# Substitutions in an antibody Fv against an Erysipelotrichaceae multidrug transporter

The target is a multidrug transporter from Erysipelotrichaceae, possibly a single domain of it: MYDVNEKDWKILRKKVPVWQENYMEKLNKEYIEILQREHPASQNFWDLEKRIYKDKKSIGVIIDMRRSRMIENILEFLYDK

The starting antibody Fv, numbered sequentially along each chain, is: VH: EVQLQQSGPELVQPGASVKISCKTSGYDFLIQLVHWVKQSHGKSLEWIGGIVVLVLETSYKQSFKDKATLTVDKSSSTAYMELNSLTSEDSAVYYCATKKLAYWGQGTLVTVSA VL: DILLTQSPAILSVSPGERVSFSCRASQSISKYLHWFQQRINGSPRLLIEYASKLASGIPSRFSGSGSGTDFTLTINSVESEDIADYYCQQSYTRKPTFGSGTKLEIK

Here is the predicted structure of the unmutated complex.
Amino acid sequence: MYDVNEKDWKILRKKVPVWQENYMEKLNKEYIEILQREHPASQNFWDLEKRIYKDKKSIGVIIDMRRSRMIENILEFLYDK
Amino acid sequence: EVQLQQSGPELVQPGASVKISCKTSGYDFLIQLVHWVKQSHGKSLEWIGGIVVLVLETSYKQSFKDKATLTVDKSSSTAYMELNSLTSEDSAVYYCATKKLAYWGQGTLVTVSA
Amino acid sequence: DILLTQSPAILSVSPGERVSFSCRASQSISKYLHWFQQRINGSPRLLIEYASKLASGIPSRFSGSGSGTDFTLTINSVESEDIADYYCQQSYTRKPTFGSGTKLEIK
């Protein structure tokens, strides 16, 4: 069990929405790149759909602000597995 | 843009200790995992360990568990690595890195004199 | 620990040639393999993440492929600025490991 002090919790609550917006801005740039590939238009469309389907499940897009979940979500973000 | 600024080169004697700093800017230090990596001259990169800043959880490669100690100062956004009981085999460039090794410090040369 | 074996240790090519770097893992690591470039006196620079994703700001002449145990970094047309050491690194475990590196030389 992790012990995170109240000062750090207050910082996290203020910063997490900003981090989420920055992360989603990065994703949007990647989506634009997918649509600009030299492939048939329908392929670009479905490649984007697959990418969004995957990304909508990521913690950078769905962040639970409750304390009981926030540490777990941050740790999952820091590692690949 | 993320920047990692490491402390300057160290010339030390065998048996001494050294503490290398890694000051971060341009991102939120609290939610980072800071890695430390050794590179001996002309050799490959070797992961030493990492520290999860929020919870102060450390992980080490087995061969470095008794050699390196990782700490952070949250208020100054600075990570530290202390190397103890230095020998000539510890002479290397040491890097800090974050964001899954996407951003690296400039490296700190540690030279352990004969 | 997961061992990453890079071959060959040295590649010597002419400008404009296509070159490929090999990295083999001692066990399956799925696509959790990343490639780095390190120029003389420089810090490592991320080139490719997750086997095939080009990192931000990296020229399109770099590409990566592979999955499981066998991975390849390719430079389509080598330029003089590509003279460097190249390393693979795995993130399949929480304790990363690096390959021994391949030095790229220009004839």
């Amino acid at each position: 069990m992790y012990d995170v002090n109240e000062k750090d919790w207050k910082i996290l609550r203020k910063k997490v929405p900003v981090w989420q917006e920055n992360y989603m801005e990065k994703l949007n740039k990647e989506y634009i790149e997918i649509l600009q590939r030299e492939h048939p238009a329908s392929q670009n469309f479905w490649d984007l759909e697959k990418r969004i389907y995957k990304d909508k499940k990521s913690i950078g897009v769905i962040i639970d602000m409750r304390r009981s979940r926030m540490i777990e979500n941050i740790l999952e973000f820091l590692y690949d597995k | 843009e993320v920047q990692l600024q490491q402390s300057g080169p160290e010339l030390v004697q065998p048996g001494a200790s050294v503490k290398i700093s890694c000051k971060t800017s341009g991102y939120d230090f609290l939610i980072q995992l800071v890695h430390w990596v050794k590179q001996s001259h002309g050799k490959s990169l070797e992961w030493i360990g990492g520290i999860v800043v929020l919870v102060l959880e450390t992980s080490y490669k087995q061969s470095f568990k008794d050699k390196a100690t990782l700490t952070v100062d949250k208020s100054s956004s600075t990570a530290y690595m202390e190397l103890n009981s230095l020998t000539s085999e510890d002479s290397a460039v040491y890097y800090c890195a974050t964001k899954k090794l996407a951003y690296w410090g400039q490296g700190t040369l540690v030279t352990v004199s004969a | 620990d997961i061992l990453l074996t890079q071959s060959p240790a040295i590649l010597s090519v002419s400008p404009g040639e296509r070159v490929s770097f090999s990295c083999r893992a001692s066990q399956s690591i799925s696509k959790y393999l990343h490639w780095f470039q390190q120029r003389i006196n420089g810090s490592p620079r991320l080139l490719i993440e997750y086997a095939s994703k080009l990192a931000s700001g990296i020229p399109s002449r770099f590409s990566g492929s592979g999955s499981g145990t066998d991975f390849t970094l390719t430079i389509n047309s080598v330029e003089s600025e590509d003279i460097a050491d190249y390393y693979c690194q795995q993130s399949y475990t929480r304790k990363p490991t690096f390959g021994s590196g391949t030095k790229l030389e220009i004839k």

All structures and effects on binding described here are computed rather than measured.

## Heavy-chain D28F and light-chain Y50N

Heavy-chain Asp28, in CDR-H1, forms a salt bridge with target Lys15 and a hydrogen bond with target Trp19. Light-chain Tyr50, in CDR-L2, hydrogen-bonds to target Asp80. Replacing both is predicted to be strongly beneficial, and this variant becomes the running best.

The new phenylalanine lies against target Ile11, Leu12, Lys15, Val16 and Trp19, while heavy-chain Tyr27 now hydrogen-bonds to that tryptophan. The asparagine only grazes target Asp80, which gains a hydrogen bond from light-chain His34. Covering a largely nonpolar helical surface probably outweighs the lost salt bridge, although this variant cannot separate the two substitutions.

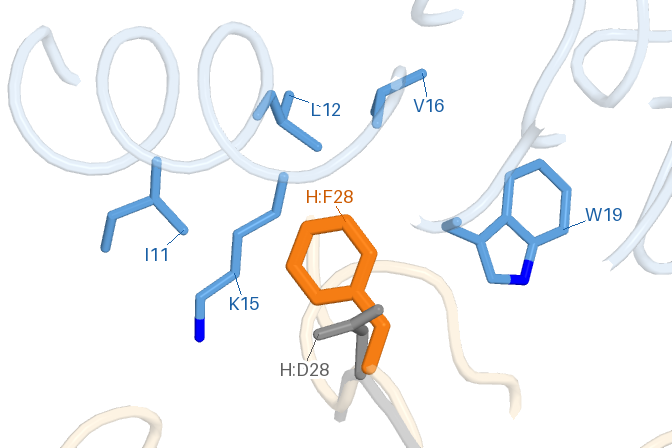
Heavy-chain D28F, with the old side chain in gray, the new one in orange, and target Ile11, Leu12, Lys15, Val16 and Trp19 in blue. Only one of the repeated predictions is pictured each time, with dashes for its possible hydrogen bonds; the text goes by what most predictions agree on, which may be fewer bonds.

## Heavy-chain I31W and V55L

Heavy-chain Ile31, in CDR-H1, touches target Trp19 and Ile74, and heavy-chain Val55, in CDR-H2, touches target Tyr2. Enlarging both is computed to be strongly unfavorable.

The variant cannot be placed reliably on the target. Tryptophan may be too bulky for the space isoleucine fills, but the leucine could also be responsible.

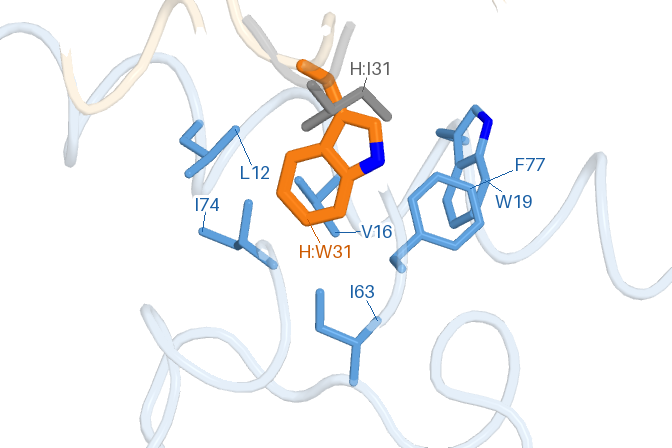
Heavy-chain I31W with target residues including Trp19, Ile74 and Phe77.

## Heavy-chain L30I

Heavy-chain Leu30, in CDR-H1, rests against target Asp8, Ile11 and Leu12. Exchanging it for its isomer is predicted to be deleterious.

Isoleucine no longer reaches target Leu12, and heavy-chain Tyr27 loses its packing against target Trp19. Branching closer to the backbone seems to fill this site less well, even though size and hydrophobicity hardly change.

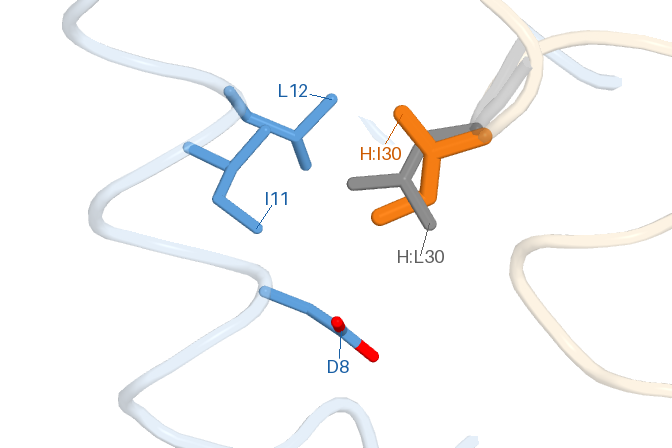
Heavy-chain L30I beside target Asp8, Ile11 and Leu12.

## Heavy-chain L33I and V34I

In CDR-H1, heavy-chain Leu33 contacts target Leu78 and Tyr79, whereas heavy-chain Val34 has no persistent target contact. The pair of isoleucines is computed to be unfavorable.

Position 33 keeps its partners, but heavy-chain Lys100 loses its contact with target Leu78 and trades its salt bridge with target Asp80 for a hydrogen bond to that residue's backbone. These losses may outweigh new packing against target Ile74 and Phe77. Either substitution could cause the shift.

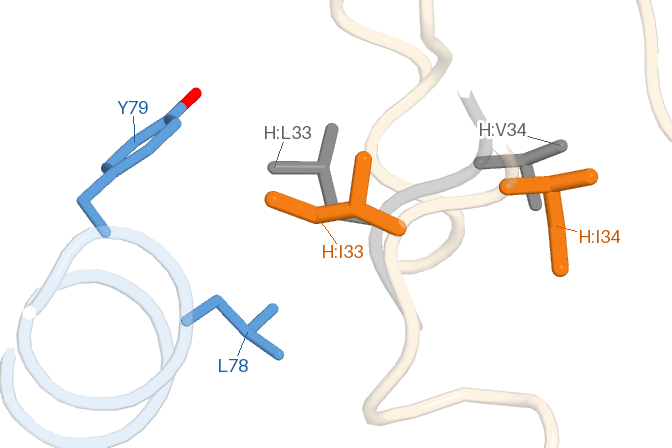
Heavy-chain L33I and V34I with target Leu78 and Tyr79.

## Heavy-chain L30F

Here heavy-chain Leu30, which touches target Asp8, Ile11 and Leu12, becomes aromatic. The substitution is predicted to be beneficial and joins heavy-chain D28F and light-chain Y50N in the running best.

Phenylalanine keeps the same partners, while heavy-chain Phe28 loses contact with target Val16. The contacts alone do not explain the gain, but a broad ring may cover this patch more completely.

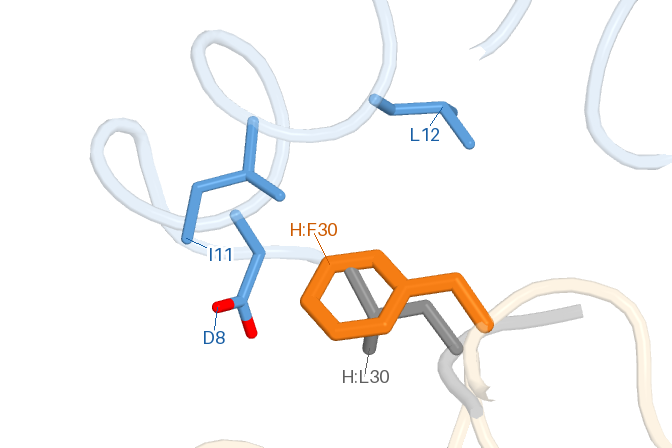
Heavy-chain L30F beside target Asp8, Ile11 and Leu12.

## Heavy-chain F30H

Histidine replaces heavy-chain Phe30 over target Asp8, Ile11 and Leu12. This change is computed to be highly unfavorable.

No dependable bound arrangement emerges. A smaller, polar ring is probably a poor partner for the target's isoleucine and leucine, suggesting that aromaticity alone is insufficient.

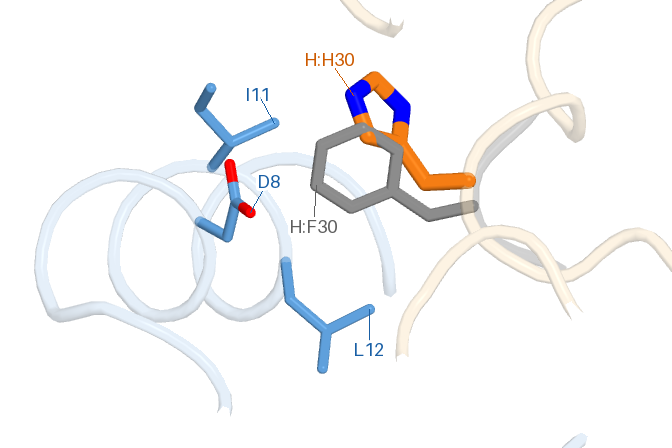
Heavy-chain F30H, overlaid on the earlier design's pose, with target Asp8, Ile11 and Leu12.

## Light-chain Y32I

Light-chain Tyr32, in CDR-L1, lies against target Asp80. Isoleucine here is predicted to be roughly neutral, so the running best keeps tyrosine.

The new side chain still touches target Asp80, although heavy-chain Lys100 loses contact with target Tyr79. Neither the ring nor its hydroxyl appears essential at this position.

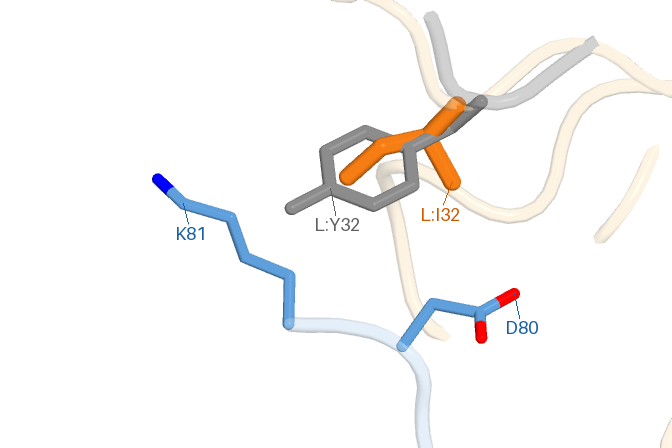
Light-chain Y32I with target Asp80 and Lys81.

## Heavy-chain L33F and light-chain Y92K

Heavy-chain Leu33 sits against target Leu78 and Tyr79. Light-chain Tyr92, in CDR-L3, touches and hydrogen-bonds to target Lys81. Together, the substitutions are predicted to be deleterious.

The phenylalanine retains only target Tyr79, and heavy-chain Lys100 loses its hydrogen bond to the backbone of target Phe77. The new lysine makes no lasting contact, perhaps because target Lys81 repels it. Either change could account for the cost.

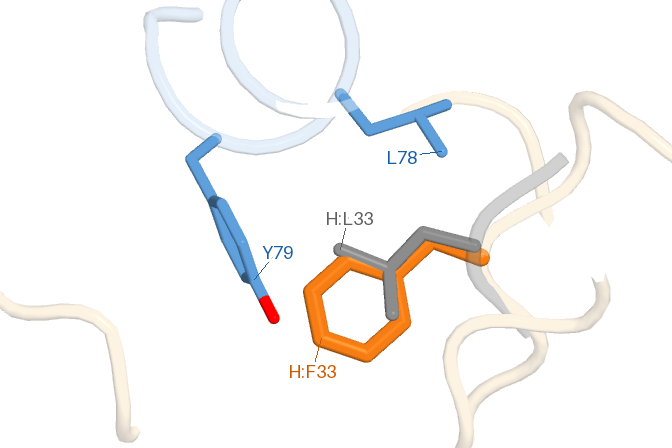
Heavy-chain L33F with target Leu78 and Tyr79.

## Heavy-chain V55Q and light-chain R94V

Heavy-chain Val55 contacts target Tyr2, and light-chain Arg94, in CDR-L3, lies against target Tyr79. The double substitution is computed to be strongly unfavorable.

The modelled complex is too uncertain to reveal new contacts. Both changes could disturb packing against a target tyrosine, one by adding polarity and the other by shortening a side chain.

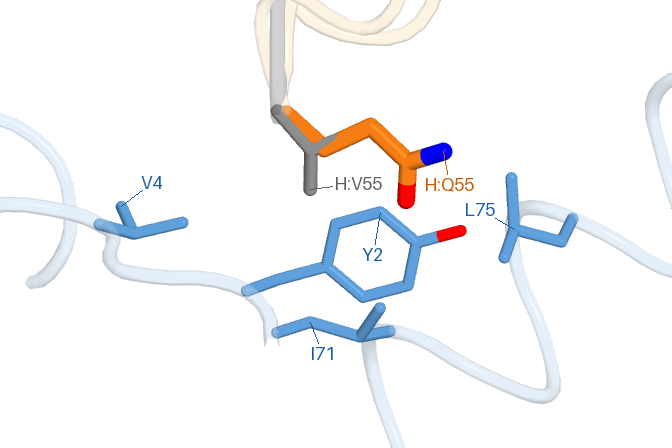
Heavy-chain V55Q, overlaid on the earlier design's pose, with target Tyr2, Val4, Ile71 and Leu75.

## Light-chain R94V

This variant changes only light-chain Arg94, the neighbor of target Tyr79. By itself, valine is predicted to be strongly deleterious.

It scarcely reaches the tyrosine, and heavy-chain Lys100 loses its hold on target Phe77 and Leu78. Arginine's long side chain may help seat this whole target segment. The substitution could suffice to explain the preceding result, leaving the effect of heavy-chain V55Q unknown.

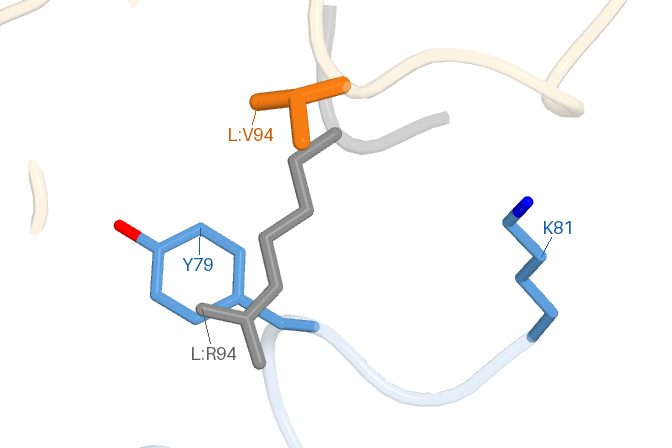
Light-chain R94V with target Tyr79 and Lys81.

## Heavy-chain F28D and F30L

Heavy-chain Phe28 covers target Ile11, Leu12, Lys15 and Trp19, and heavy-chain Phe30 covers target Asp8, Ile11 and Leu12. Restoring both starting residues is computed to be highly unfavorable.

Leucine keeps the partners of position 30, but aspartate only brushes target Lys15, and heavy-chain Tyr27 separates from target Trp19. Light-chain Asn50 is still present, so it apparently cannot sustain the predicted gains without the two rings.

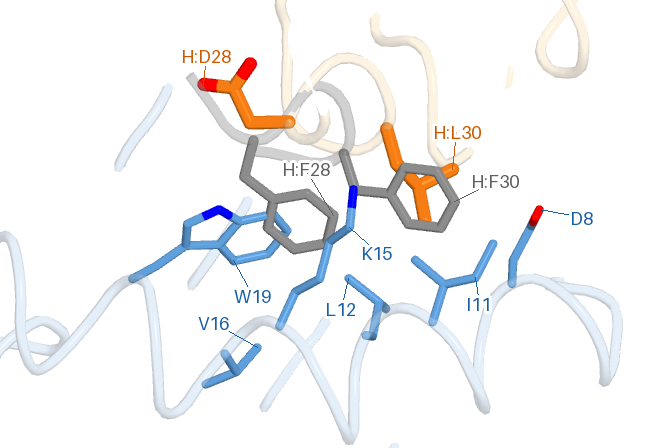
Heavy-chain F28D and F30L with target Asp8, Ile11, Leu12, Lys15, Val16 and Trp19.

## Heavy-chain L33P

Proline takes the place of heavy-chain Leu33, next to target Leu78 and Tyr79. The effect is predicted to be severely deleterious.

The antibody has no well-defined placement on the target. Proline restricts the backbone and lacks an amide hydrogen, so it may distort CDR-H1 as well as remove leucine's packing.

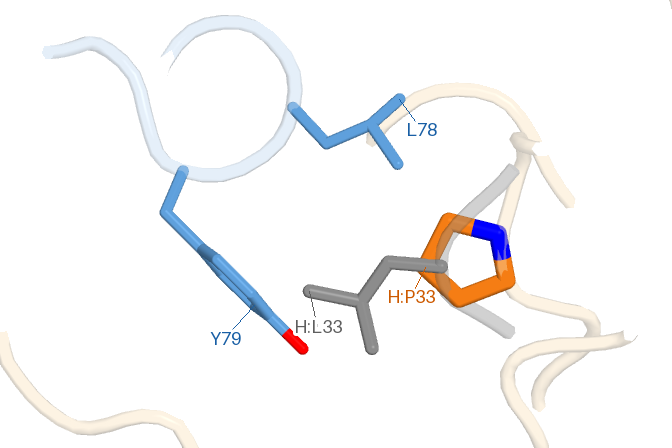
Heavy-chain L33P with target Leu78 and Tyr79.

## Heavy-chain L33F and E57D

Heavy-chain Leu33 contacts target Leu78 and Tyr79, while heavy-chain Glu57, in CDR-H2, touches and hydrogen-bonds to target Tyr2. This combination is computed to be unfavorable.

Both positions keep their partners, and the aspartate adds a hydrogen bond to target Tyr79. As in the other L33F variant, however, CDR-H2 contacts shift, heavy-chain Phe28 leaves target Trp19, and heavy-chain Lys100 loses its bond to target Phe77. The shared pattern suggests that the larger ring displaces contacts elsewhere, though neither variant isolates it.

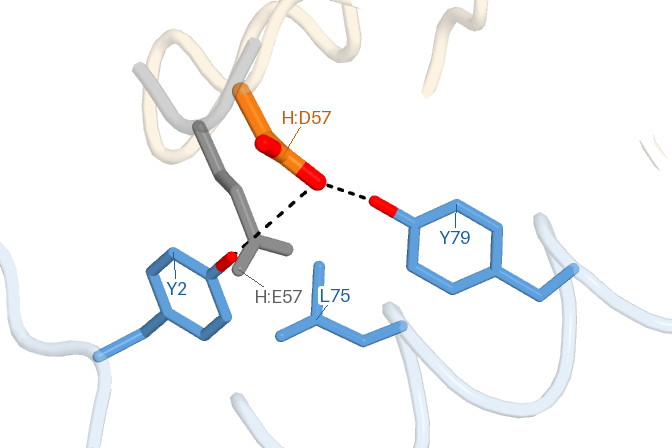
Heavy-chain E57D with target Tyr2, Leu75 and Tyr79.

## Heavy-chain F28Y

This substitution adds a hydroxyl to heavy-chain Phe28, which lies among target Ile11, Leu12, Lys15 and Trp19. It is predicted to be strongly deleterious.

Tyrosine touches only target Trp19, and heavy-chain Tyr27 loses its hydrogen bond to that residue. The site probably has no room or polar partner for the hydroxyl, forcing the ring out of place.

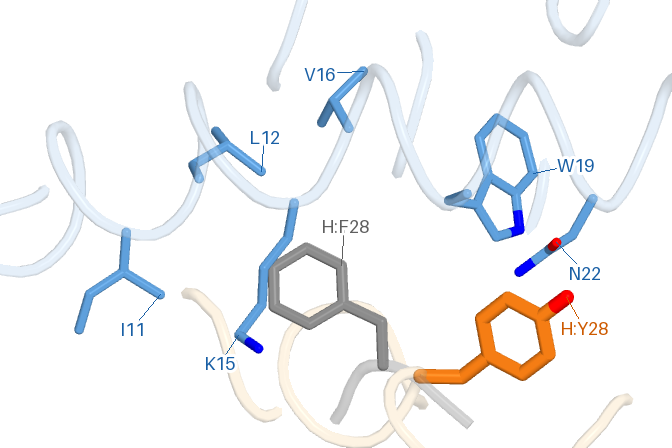
Heavy-chain F28Y with target Ile11, Leu12, Lys15, Val16, Trp19 and Asn22.

## Heavy-chain F28D and light-chain R94L

Heavy-chain Phe28 meets target Ile11, Leu12, Lys15 and Trp19, and light-chain Arg94 meets target Tyr79. Changing both is computed to be highly unfavorable.

No trustworthy complex results. A charge on the nonpolar patch and a shorter reach toward target Tyr79 could each contribute, in line with earlier variants.

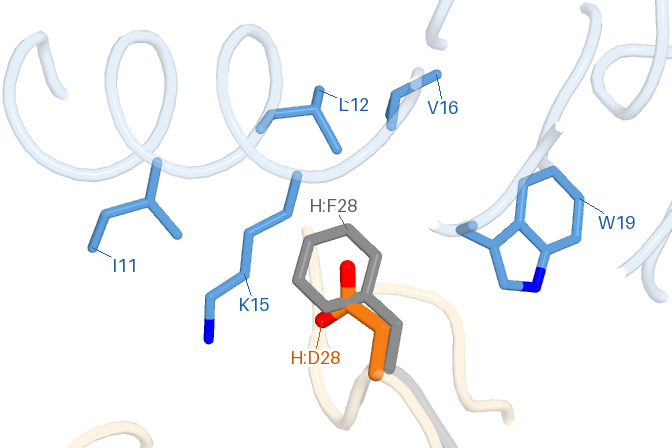
Heavy-chain F28D, overlaid on the earlier design's pose, with target Ile11, Leu12, Lys15, Val16 and Trp19.

## Heavy-chain D28F and L30F with light-chain Y50N

The best design overall carries these three substitutions, which together are predicted to be strongly beneficial relative to the start: VH: EVQLQQSGPELVQPGASVKISCKTSGYFFFIQLVHWVKQSHGKSLEWIGGIVVLVLETSYKQSFKDKATLTVDKSSSTAYMELNSLTSEDSAVYYCATKKLAYWGQGTLVTVSA VL: DILLTQSPAILSVSPGERVSFSCRASQSISKYLHWFQQRINGSPRLLIENASKLASGIPSRFSGSGSGTDFTLTINSVESEDIADYYCQQSYTRKPTFGSGTKLEIK

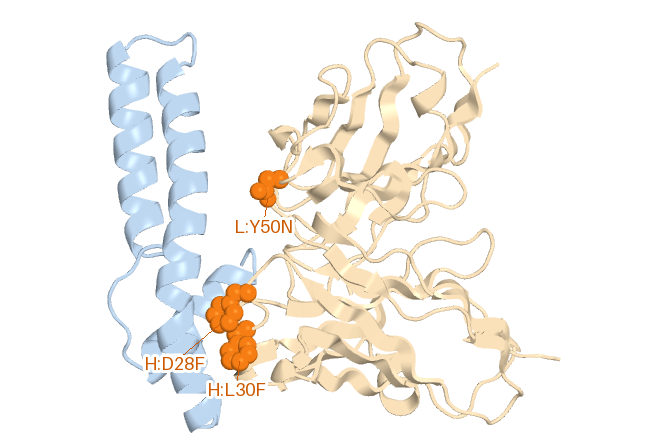
The final complex, with the target in pale blue, the antibody in pale orange and the side chains that differ from the start as orange spheres.

## What this target wants from a binder

The predictions favor nonpolar coverage of the target's helical surface around Ile11, Leu12 and Trp19. Phenylalanine is the best residue tried at heavy-chain positions 28 and 30, supported by heavy-chain Tyr27 and Ile31.

Along target Phe77 to Lys81, they favor keeping leucine at heavy-chain position 33 and the long arginine at light-chain position 94. Heavy-chain Lys100 supplies a salt bridge and a hydrogen bond to the target backbone, and light-chain Ser91 and Tyr92 add hydrogen bonds. Light-chain position 32 accepts tyrosine or isoleucine.

The predictions disfavor polar groups at heavy-chain positions 28 and 30, isoleucine at 30, proline at 33, and valine at light-chain position 94. Extra bulk at heavy-chain positions 31 and 33 also looks risky, though that evidence comes only from paired substitutions.